Researcher: The target is a bacterial DUF433 domain-containing protein. Its site combines strands and loops near the N-terminus with neighbouring helices, and the binder is an antibody Fv, numbered sequentially along each chain.

Target: MSSAETTERVPIHTDADGVVRVASTRVTLDTIVAAFDAGATAEEIAQQYPSVALADVYSVITYYLRHQSDVCAYLQKRQQQAATVRQENERRFPPSGVRERLLARRR

Starting antibody: VH: QVQLVQSGAEVKKPGASVKVSCKASGYNSFNFDIHWVRQAPGQGLEWVGWIIPALNFKFYAQKFRGRVTMTRDTSISTAYMELSRLRSDDTAVYYCARNIGEGRTLAVAYWGRGTLVTVSS VL: QAVLTQPPSVSGAPGQRVTISCTGSSSDLGASDEVHWYQQLPGTAPKLLIYGNNKRPSGVPDRFSGSKSGTSASLAITGLQAEDEADYYCQSDVDGGQYAVFGGGTQLTVL

Predicted structure:
């Protein structure tokens, strides 16, 4: 029964970097969905991320189950954006730069 | 350099619908929350609802449920608010605004200039 | 309606300090709900002055400050200037930040 006129109370917000986070925490929508898809129960997820109330974990899981295509599209875009950032960092900071910084710590 | 460009003023008769647009200018992505706030002439601010365009998530204020629909087109970075079954007390300036994005807050920092909707017979 | 209560008007002379209150029920302005403040000059869109109870966005002078205690919040303006003459609104993030409510607004007159 979820539609564009939904009254679902889902404690999610987009931060300045475009990342959807749960309630007043830094826990991402990605984290909750990944744990759930890997077989964790809501109770196990709340224990792993104690800053997120159990009711909020259930609310996010319910939203995911009712809106899988929208959530999966968001997560796929997040994954694509993460891959792009990784490629740019490797072009700007080649492995030799990382190695040099690590060696400098031993001087 | 956040800019929200809203559609122009509209005049409607009671019973009609209106659809106001809000284009996020200067962005490569549409990854922020959009709020809709209205203000009747000489009155205070009234929160209508919000949308997370990236998720197509919407939440409407109770007063407007059943009459408001918030949508978006991510390909042109545009949010829409449609209000149906208009009546004279829906006459107001309708603002879109973007969340500040700092912490866990619904505070809105970047406002459109508003769209006047006049409902008269 | 369950909205935040603000005085309809306040006034002050240039250089003085004024405060604007914002109060609500525990359901509209609870202990964990954050309060934000907006300034609206005539004929313009609102401008965010204070968010998260007491934080100023970049570009807002430090003579504007906010505080919150229980179900009550306050905006303070020191060194009052003629250009501060505007309407001021509080907003509460309600129910863990799932929705927002506004106060009725306060008209500030600079004498």
């Amino acid at each position: 029964m979820s539609s564009a006129e939904t009254t679902e109370r889902v404690p999610i917000h987009t931060d300045a970097d475009g990342v959807v986070r749960v309630a007043s925490t830094r826990v991402t929508l990605d984290t909750i969905v990944a744990a759930f898809d890997a077989g964790a129960t809501a109770e196990e997820i709340a224990q792993q991320y104690p800053s997120v109330a159990l009711a909020d974990v259930y609310s996010v899981i319910t939203y995911y189950l009712r809106h899988q295509s929208d959530v999966c599209a968001y997560l796929q875009k997040r994954q694509q954006q993460a891959a792009t950032v990784r490629q740019e960092n490797e072009r700007r900071f080649p492995p030799s730069g990382v190695r040099e910084r690590l060696l400098a710590r031993r001087r | 350099q956040v800019q929200l460009v809203q559609s122009g003023a509209e005049v409607k008769k009671p019973g009609a619908s209106v659809k106001v647009s809000c284009k996020a200018s200067g962005y490569n992505s549409f990854n922020f929350d959009i709020h809709w706030v209205r203000q009747a002439p000489g009155q205070g601010l009234e929160w209508v609802g919000w949308i997370i365009p990236a998720l197509n998530f919407k939440f409407y204020a109770q007063k407007f449920r059943g009459r408001v629909t918030m949508t978006r087109d991510t390909s042109i970075s545009t949010a829409y608010m449609e209000l149906s079954r208009l009546r004279s007390d829906d006459t107001a300036v309708y603002y879109c605004a973007r969340n500040i994005g700092e912490g866990r807050t619904l505070a809105v920092a970047y406002w459109g200039r508003g769209t006047l909707v006049t409902v008269s017979s | 309606q369950a909205v935040l209560t603000q005085p309809p008007s306040v006034s002050g002379a240039p250089g003085q300090r004024v405060t604007i209150s914002c109060t609500g029920s525990s359901s509209d302005l609870g202990a964990s709900d954050e309060v934000h403040w907006y300034q609206q000059l005539p004929g313009t869109a609102p401008k965010l002055l204070i968010y998260g109870n007491n934080k100023r966005p970049s570009g807002v002078p430090d003579r504007f400050s906010g505080s919150k205690s229980g179900t009550s919040a306050s905006l303070a303006i020191t060194g009052l200037q003629a250009e501060d003459e505007a309407d001021y609104y509080c907003q509460s993030d309600v129910d863990g930040g799932q929705y927002a409510v506004f106060g009725g607004g306060t008209q500030l007159t600079v004498l």

Modeller: All the structures and binding effects here come from computation, not measurement.

Researcher: Heavy-chain Leu55 packs against target Val20, Leu29, Val71 and Tyr74. What does Leu55Met do?

Modeller: Predicted affinity is lower, with no reliable pose. Branched leucine probably fits this hydrophobic patch better than flexible methionine.

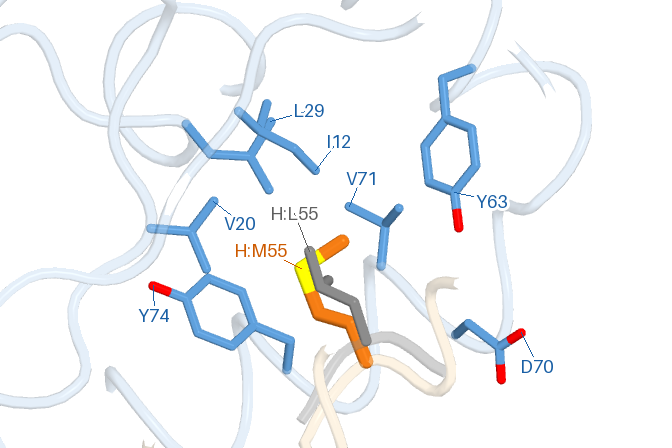
Heavy-chain Leu55Met, with the old side chain gray, the new one orange, and target residues including Val20, Leu29 and Tyr74 blue. In every panel, a dashed line is a polar contact in that particular model; the text follows the consensus of the predictions, so the two can differ.

Researcher: Heavy-chain Asn31 rests against target Gly18. What about Asn31Tyr?

Modeller: This mutant is a poorer predicted binder. Its contacts are uncertain, but the ring may crowd the target backbone.

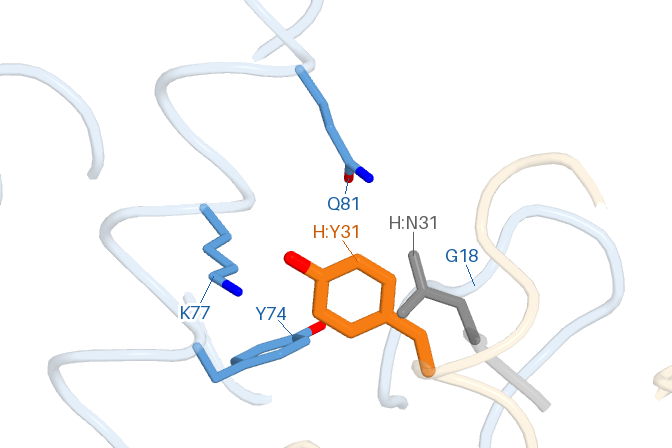
Heavy-chain Asn31Tyr near target Gly18 and Tyr74.

Researcher: And light-chain Gly97Asn, where glycine grazes target His13?

Modeller: It is predicted to be tolerated, with essentially no change, so glycine stays. Asparagine finds no lasting contact, suggesting a peripheral position.

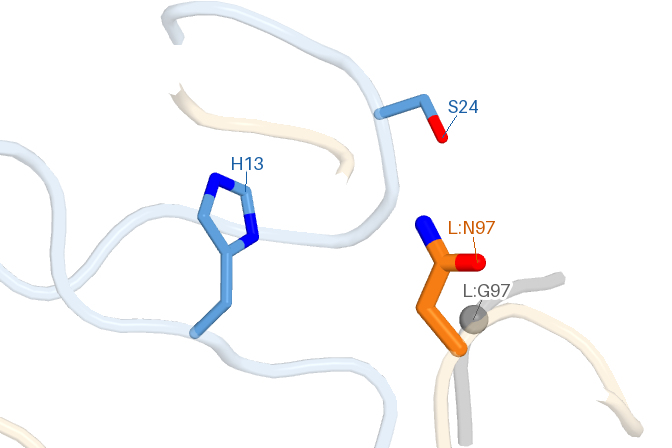
Light-chain Gly97Asn near target His13 and Ser24.

Researcher: Heavy-chain Ala54 just reaches target Tyr74. How does Ala54Pro fare?

Modeller: It is predicted to be very damaging. No dependable pose emerges; proline may distort the CDR-H2 loop that carries Leu55.

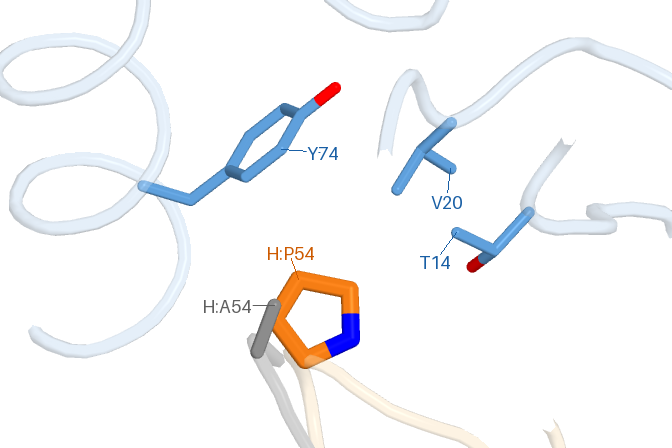
Heavy-chain Ala54Pro with target Thr14, Val20 and Tyr74.

Researcher: Heavy-chain Phe32 brushes target Thr14, while heavy-chain Asp33 hydrogen-bonds to that threonine's backbone and side chain. What about Phe32His with Asp33Ser?

Modeller: Predicted affinity is much lower, and the pose is unclear. Serine may be too short for those bonds, though either mutation could be responsible.

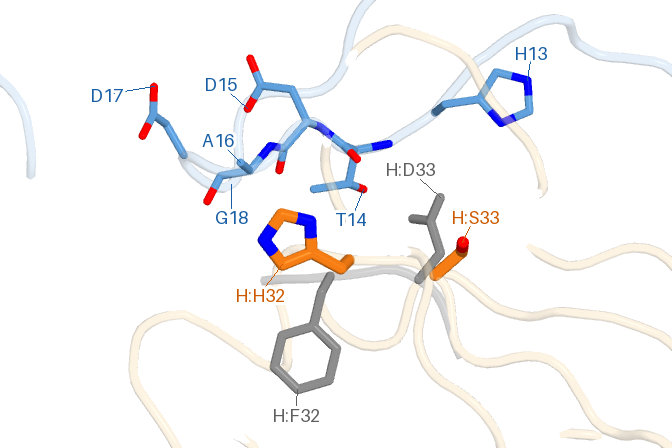
Heavy-chain Phe32His and Asp33Ser, laid onto the parent's pose near target Thr14 and Ala16.

Researcher: Suppose heavy-chain Asp33Asn alters that Thr14 partner, alongside heavy-chain Arg104Tyr, where arginine lies against target Ala23 and Ser24?

Modeller: The pair is predicted to diminish binding. Each removes a charge, but without a trustworthy pose or separate mutants, the cause stays open.

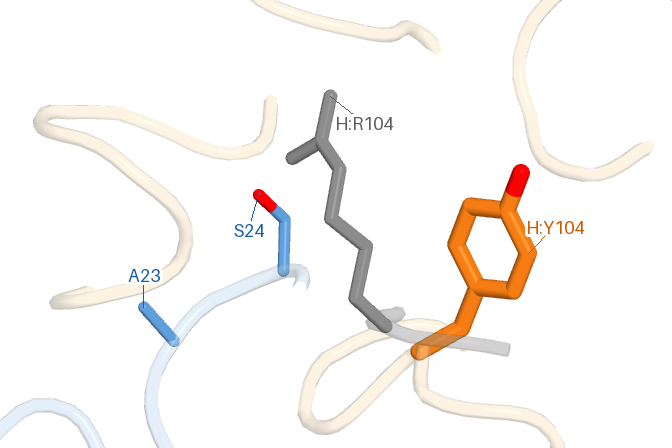
Heavy-chain Arg104Tyr, laid onto the parent's pose beside target Ala23 and Ser24.

Researcher: What about heavy-chain Asn31Gln with light-chain Gln98Trp? The original residues touch target Gly18 and Arg9, respectively.

Modeller: That is a far poorer predicted binder, with no settled placement. Both side chains grow, so crowding at either position is plausible.

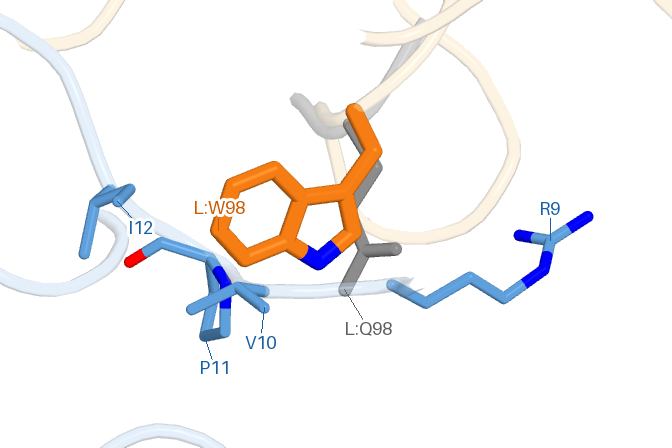
Light-chain Gln98Trp, laid onto the parent's pose near target Arg9 and Val10.

Researcher: Heavy-chain Lys58 skims target Ala4 and Thr6. What if Lys58Met accompanies heavy-chain Arg104Leu, at the contact with target Ala23 and Ser24?

Modeller: Predicted affinity is lower. The new contacts are unresolved; hydrophobic replacements may suit these partly polar surroundings less well.

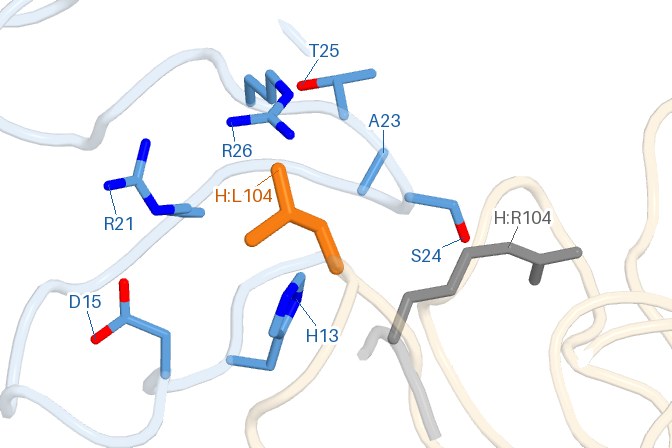
Heavy-chain Arg104Leu near target His13, Ala23 and Ser24.

Researcher: Heavy-chain Ile52 sits against target Ile12. What does Ile52Ser do?

Modeller: It is predicted to diminish binding sharply. The pose is uncertain, but little serine might leave a gap.

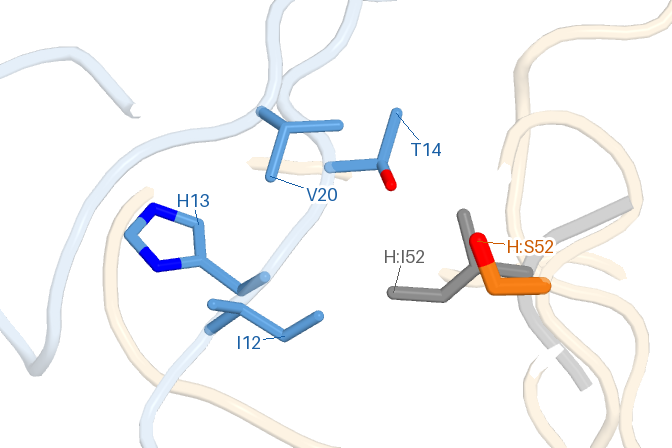
Heavy-chain Ile52Ser with target Ile12, Thr14 and Val20.

Researcher: And heavy-chain Ile52Asn, at that same Ile12 contact?

Modeller: This is a better predicted binder and becomes the parent sequence. The pose shifts, leaving Asn52 in light contact with target Thr14. Heavy-chain Asn28 gains hydrogen bonds to target Gln81 and the Asp17 backbone, and the heavy-chain Asn31 backbone bonds to Thr14. Meanwhile, heavy-chain Asp33 loses a bond to Thr14, and heavy-chain Phe59 and Arg65 leave target Glu8 and Thr7. Asparagine may fill space that serine cannot while permitting a more polar fit.

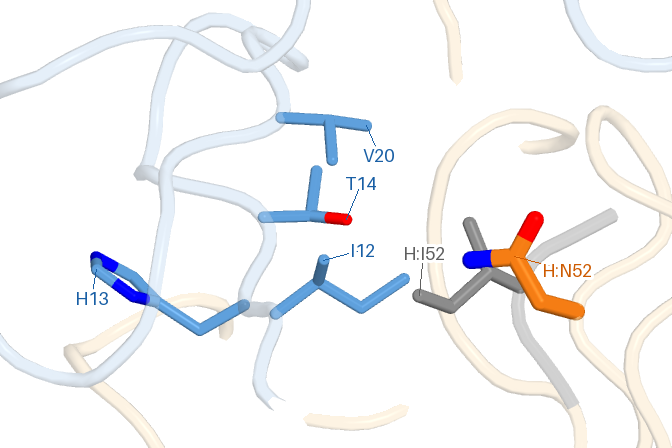
Heavy-chain Ile52Asn with target Ile12, Thr14 and Val20.

Researcher: Heavy-chain Arg104 now meets target Pro11, His13, Ala23 and Ser24. What about Arg104Trp with heavy-chain Asn52Thr, beside target Thr14?

Modeller: Together they are predicted to be very damaging, and no clear pose results. Tryptophan's bulk or the loss of asparagine's amide could be responsible.

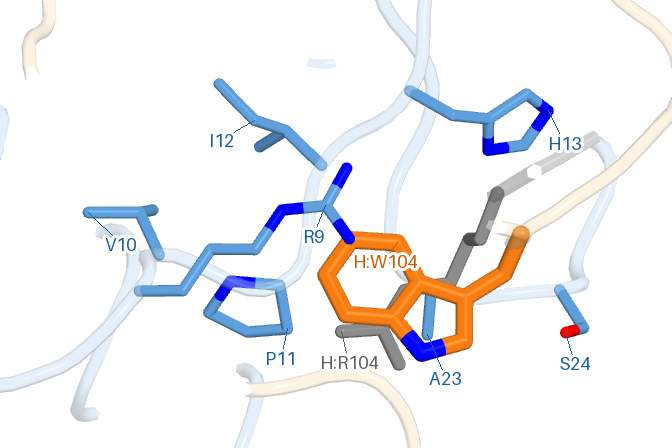
Heavy-chain Arg104Trp near target Pro11, His13, Ala23 and Ser24.

Researcher: And heavy-chain Arg104Asn alone, starting from those same contacts?

Modeller: Predicted affinity is much lower. The geometry is uncertain, but asparagine probably lacks the reach to span that patch, and charge may matter too.

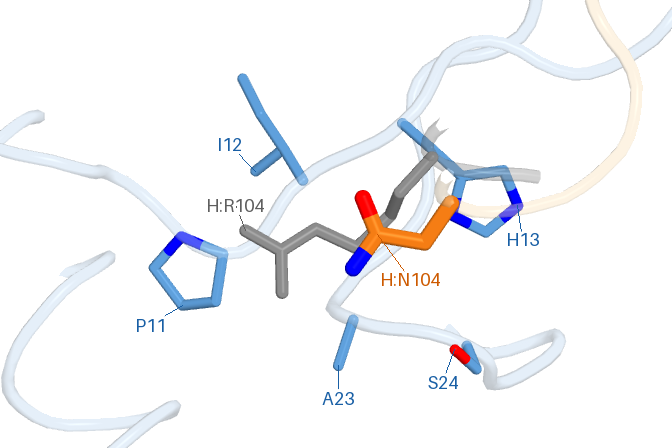
Heavy-chain Arg104Asn near target Pro11, His13, Ala23 and Ser24.

Researcher: Light-chain Gly30 has no stable target contact. What does Gly30Arg do?

Modeller: It is predicted to boost binding and joins heavy-chain Ile52Asn in the parent sequence. Arginine has no stable target partner either, so contacts do not explain the gain.

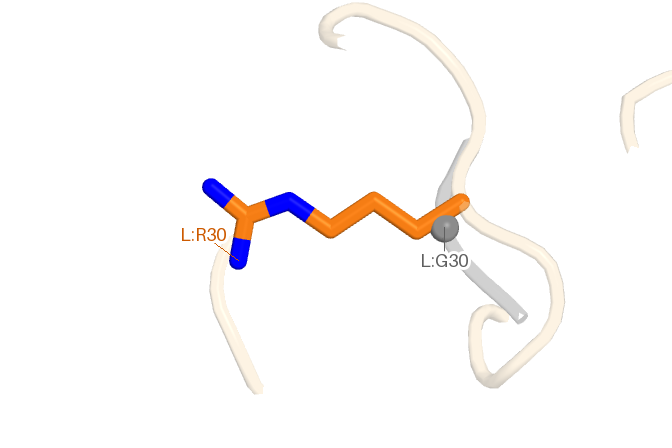
Light-chain Gly30Arg, with no target residue close enough to draw.

Researcher: Heavy-chain Phe32 now lies against target Thr14, Asp15, Ala16 and Gly18. Light-chain Gln98 touches target Glu8 and Arg9 and hydrogen-bonds to the Thr7 and Arg9 backbones. What about Phe32Val with Gln98Tyr?

Modeller: The pair is predicted to be highly advantageous, and both enter the parent sequence. Val32 keeps only the Ala16 contact. Tyr98 lies along target Arg9 and Val10, hydrogen-bonding to the Val10 backbone. Heavy-chain Asn52 now bonds to target Thr14 and heavy-chain Ala54 settles against target Tyr74, while the bonds gained earlier by heavy-chain Asn28 and Asn31 disappear. Tyrosine's broad ring and valine's smaller size may let the loops seat better, but neither mutation can be credited alone.

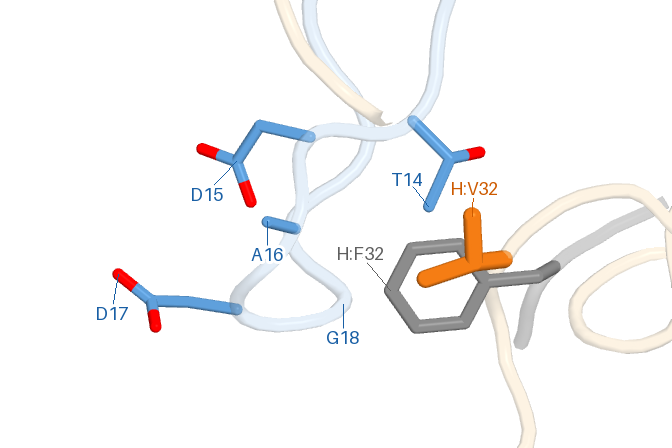
Heavy-chain Phe32Val with target Thr14, Asp15, Ala16 and Gly18.

Researcher: Heavy-chain Asn31 touches target Gly18 and hydrogen-bonds to its backbone, while heavy-chain Gly101 pairs backbone to backbone with target Ala16. How does Asn31Ile with Gly101Arg fare?

Modeller: It is a far poorer predicted binder, without a reliable pose. Isoleucine cannot form the amide's hydrogen bond, and arginine may disturb the close backbone pairing; either could contribute.

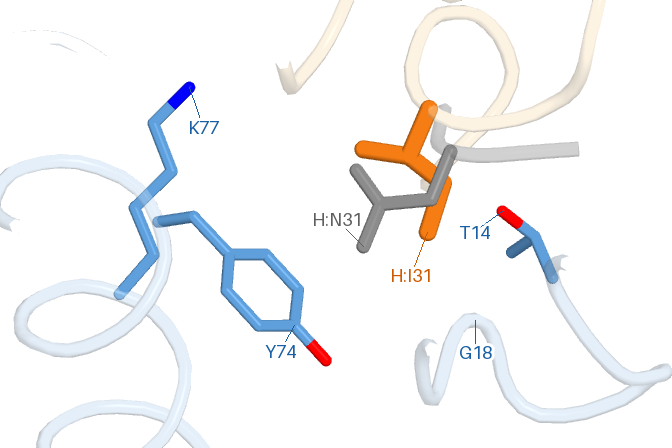
Heavy-chain Asn31Ile near target Thr14, Gly18 and Tyr74.

Researcher: Which sequence ranks highest overall?

Modeller: The one carrying heavy-chain Phe32Val and Ile52Asn with light-chain Gly30Arg and Gln98Tyr. Its predicted affinity is far higher than the starting antibody's, and its interface is confidently modelled.

Final antibody: VH: QVQLVQSGAEVKKPGASVKVSCKASGYNSFNVDIHWVRQAPGQGLEWVGWINPALNFKFYAQKFRGRVTMTRDTSISTAYMELSRLRSDDTAVYYCARNIGEGRTLAVAYWGRGTLVTVSS VL: QAVLTQPPSVSGAPGQRVTISCTGSSSDLRASDEVHWYQQLPGTAPKLLIYGNNKRPSGVPDRFSGSKSGTSASLAITGLQAEDEADYYCQSDVDGGYYAVFGGGTQLTVL

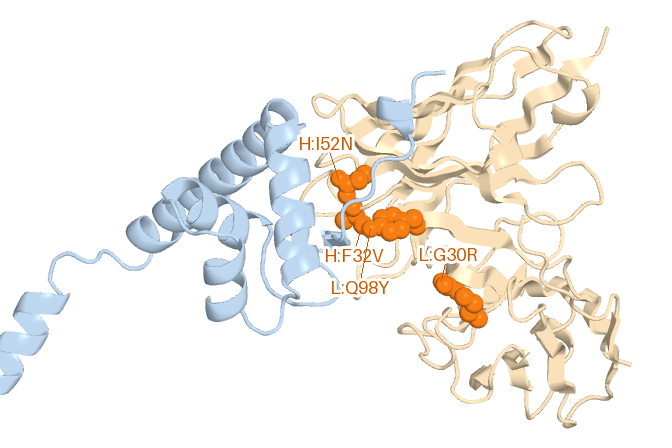
The whole final complex, with the target pale blue, the binder pale orange and side chains that differ from the start as orange spheres.

Researcher: What does this target want from a binder?

Modeller: The predictions favor a hydrophobic heavy-chain CDR-H2: Ala54 against target Tyr74, Leu55 among the helical residues Leu29, Tyr63, Val71 and Tyr74, and aromatic Phe57 and Phe59 along the target's N-terminal stretch. Around it, they favor hydrogen bonds from heavy-chain Asn31, Asn52 and the Gly101 backbone to target Gly18, Thr14 and Ala16, respectively, with long heavy-chain Arg104 spanning target His13, Ala23 and Ser24.

Acidic light-chain Asp95 forms a salt bridge with target Arg9. Aromatic light-chain Tyr98 and compact heavy-chain Val32 are favored as a pair, and light-chain Arg30 for unclear reasons.

In the heavy chain, the predictions argue against tyrosine at 31, serine at 52, proline at 54, methionine at 55 and asparagine at 104. Other replacements at 31, 52 and 104, and those at 33 and 101, were unfavorable in double mutants, so their individual costs are less certain.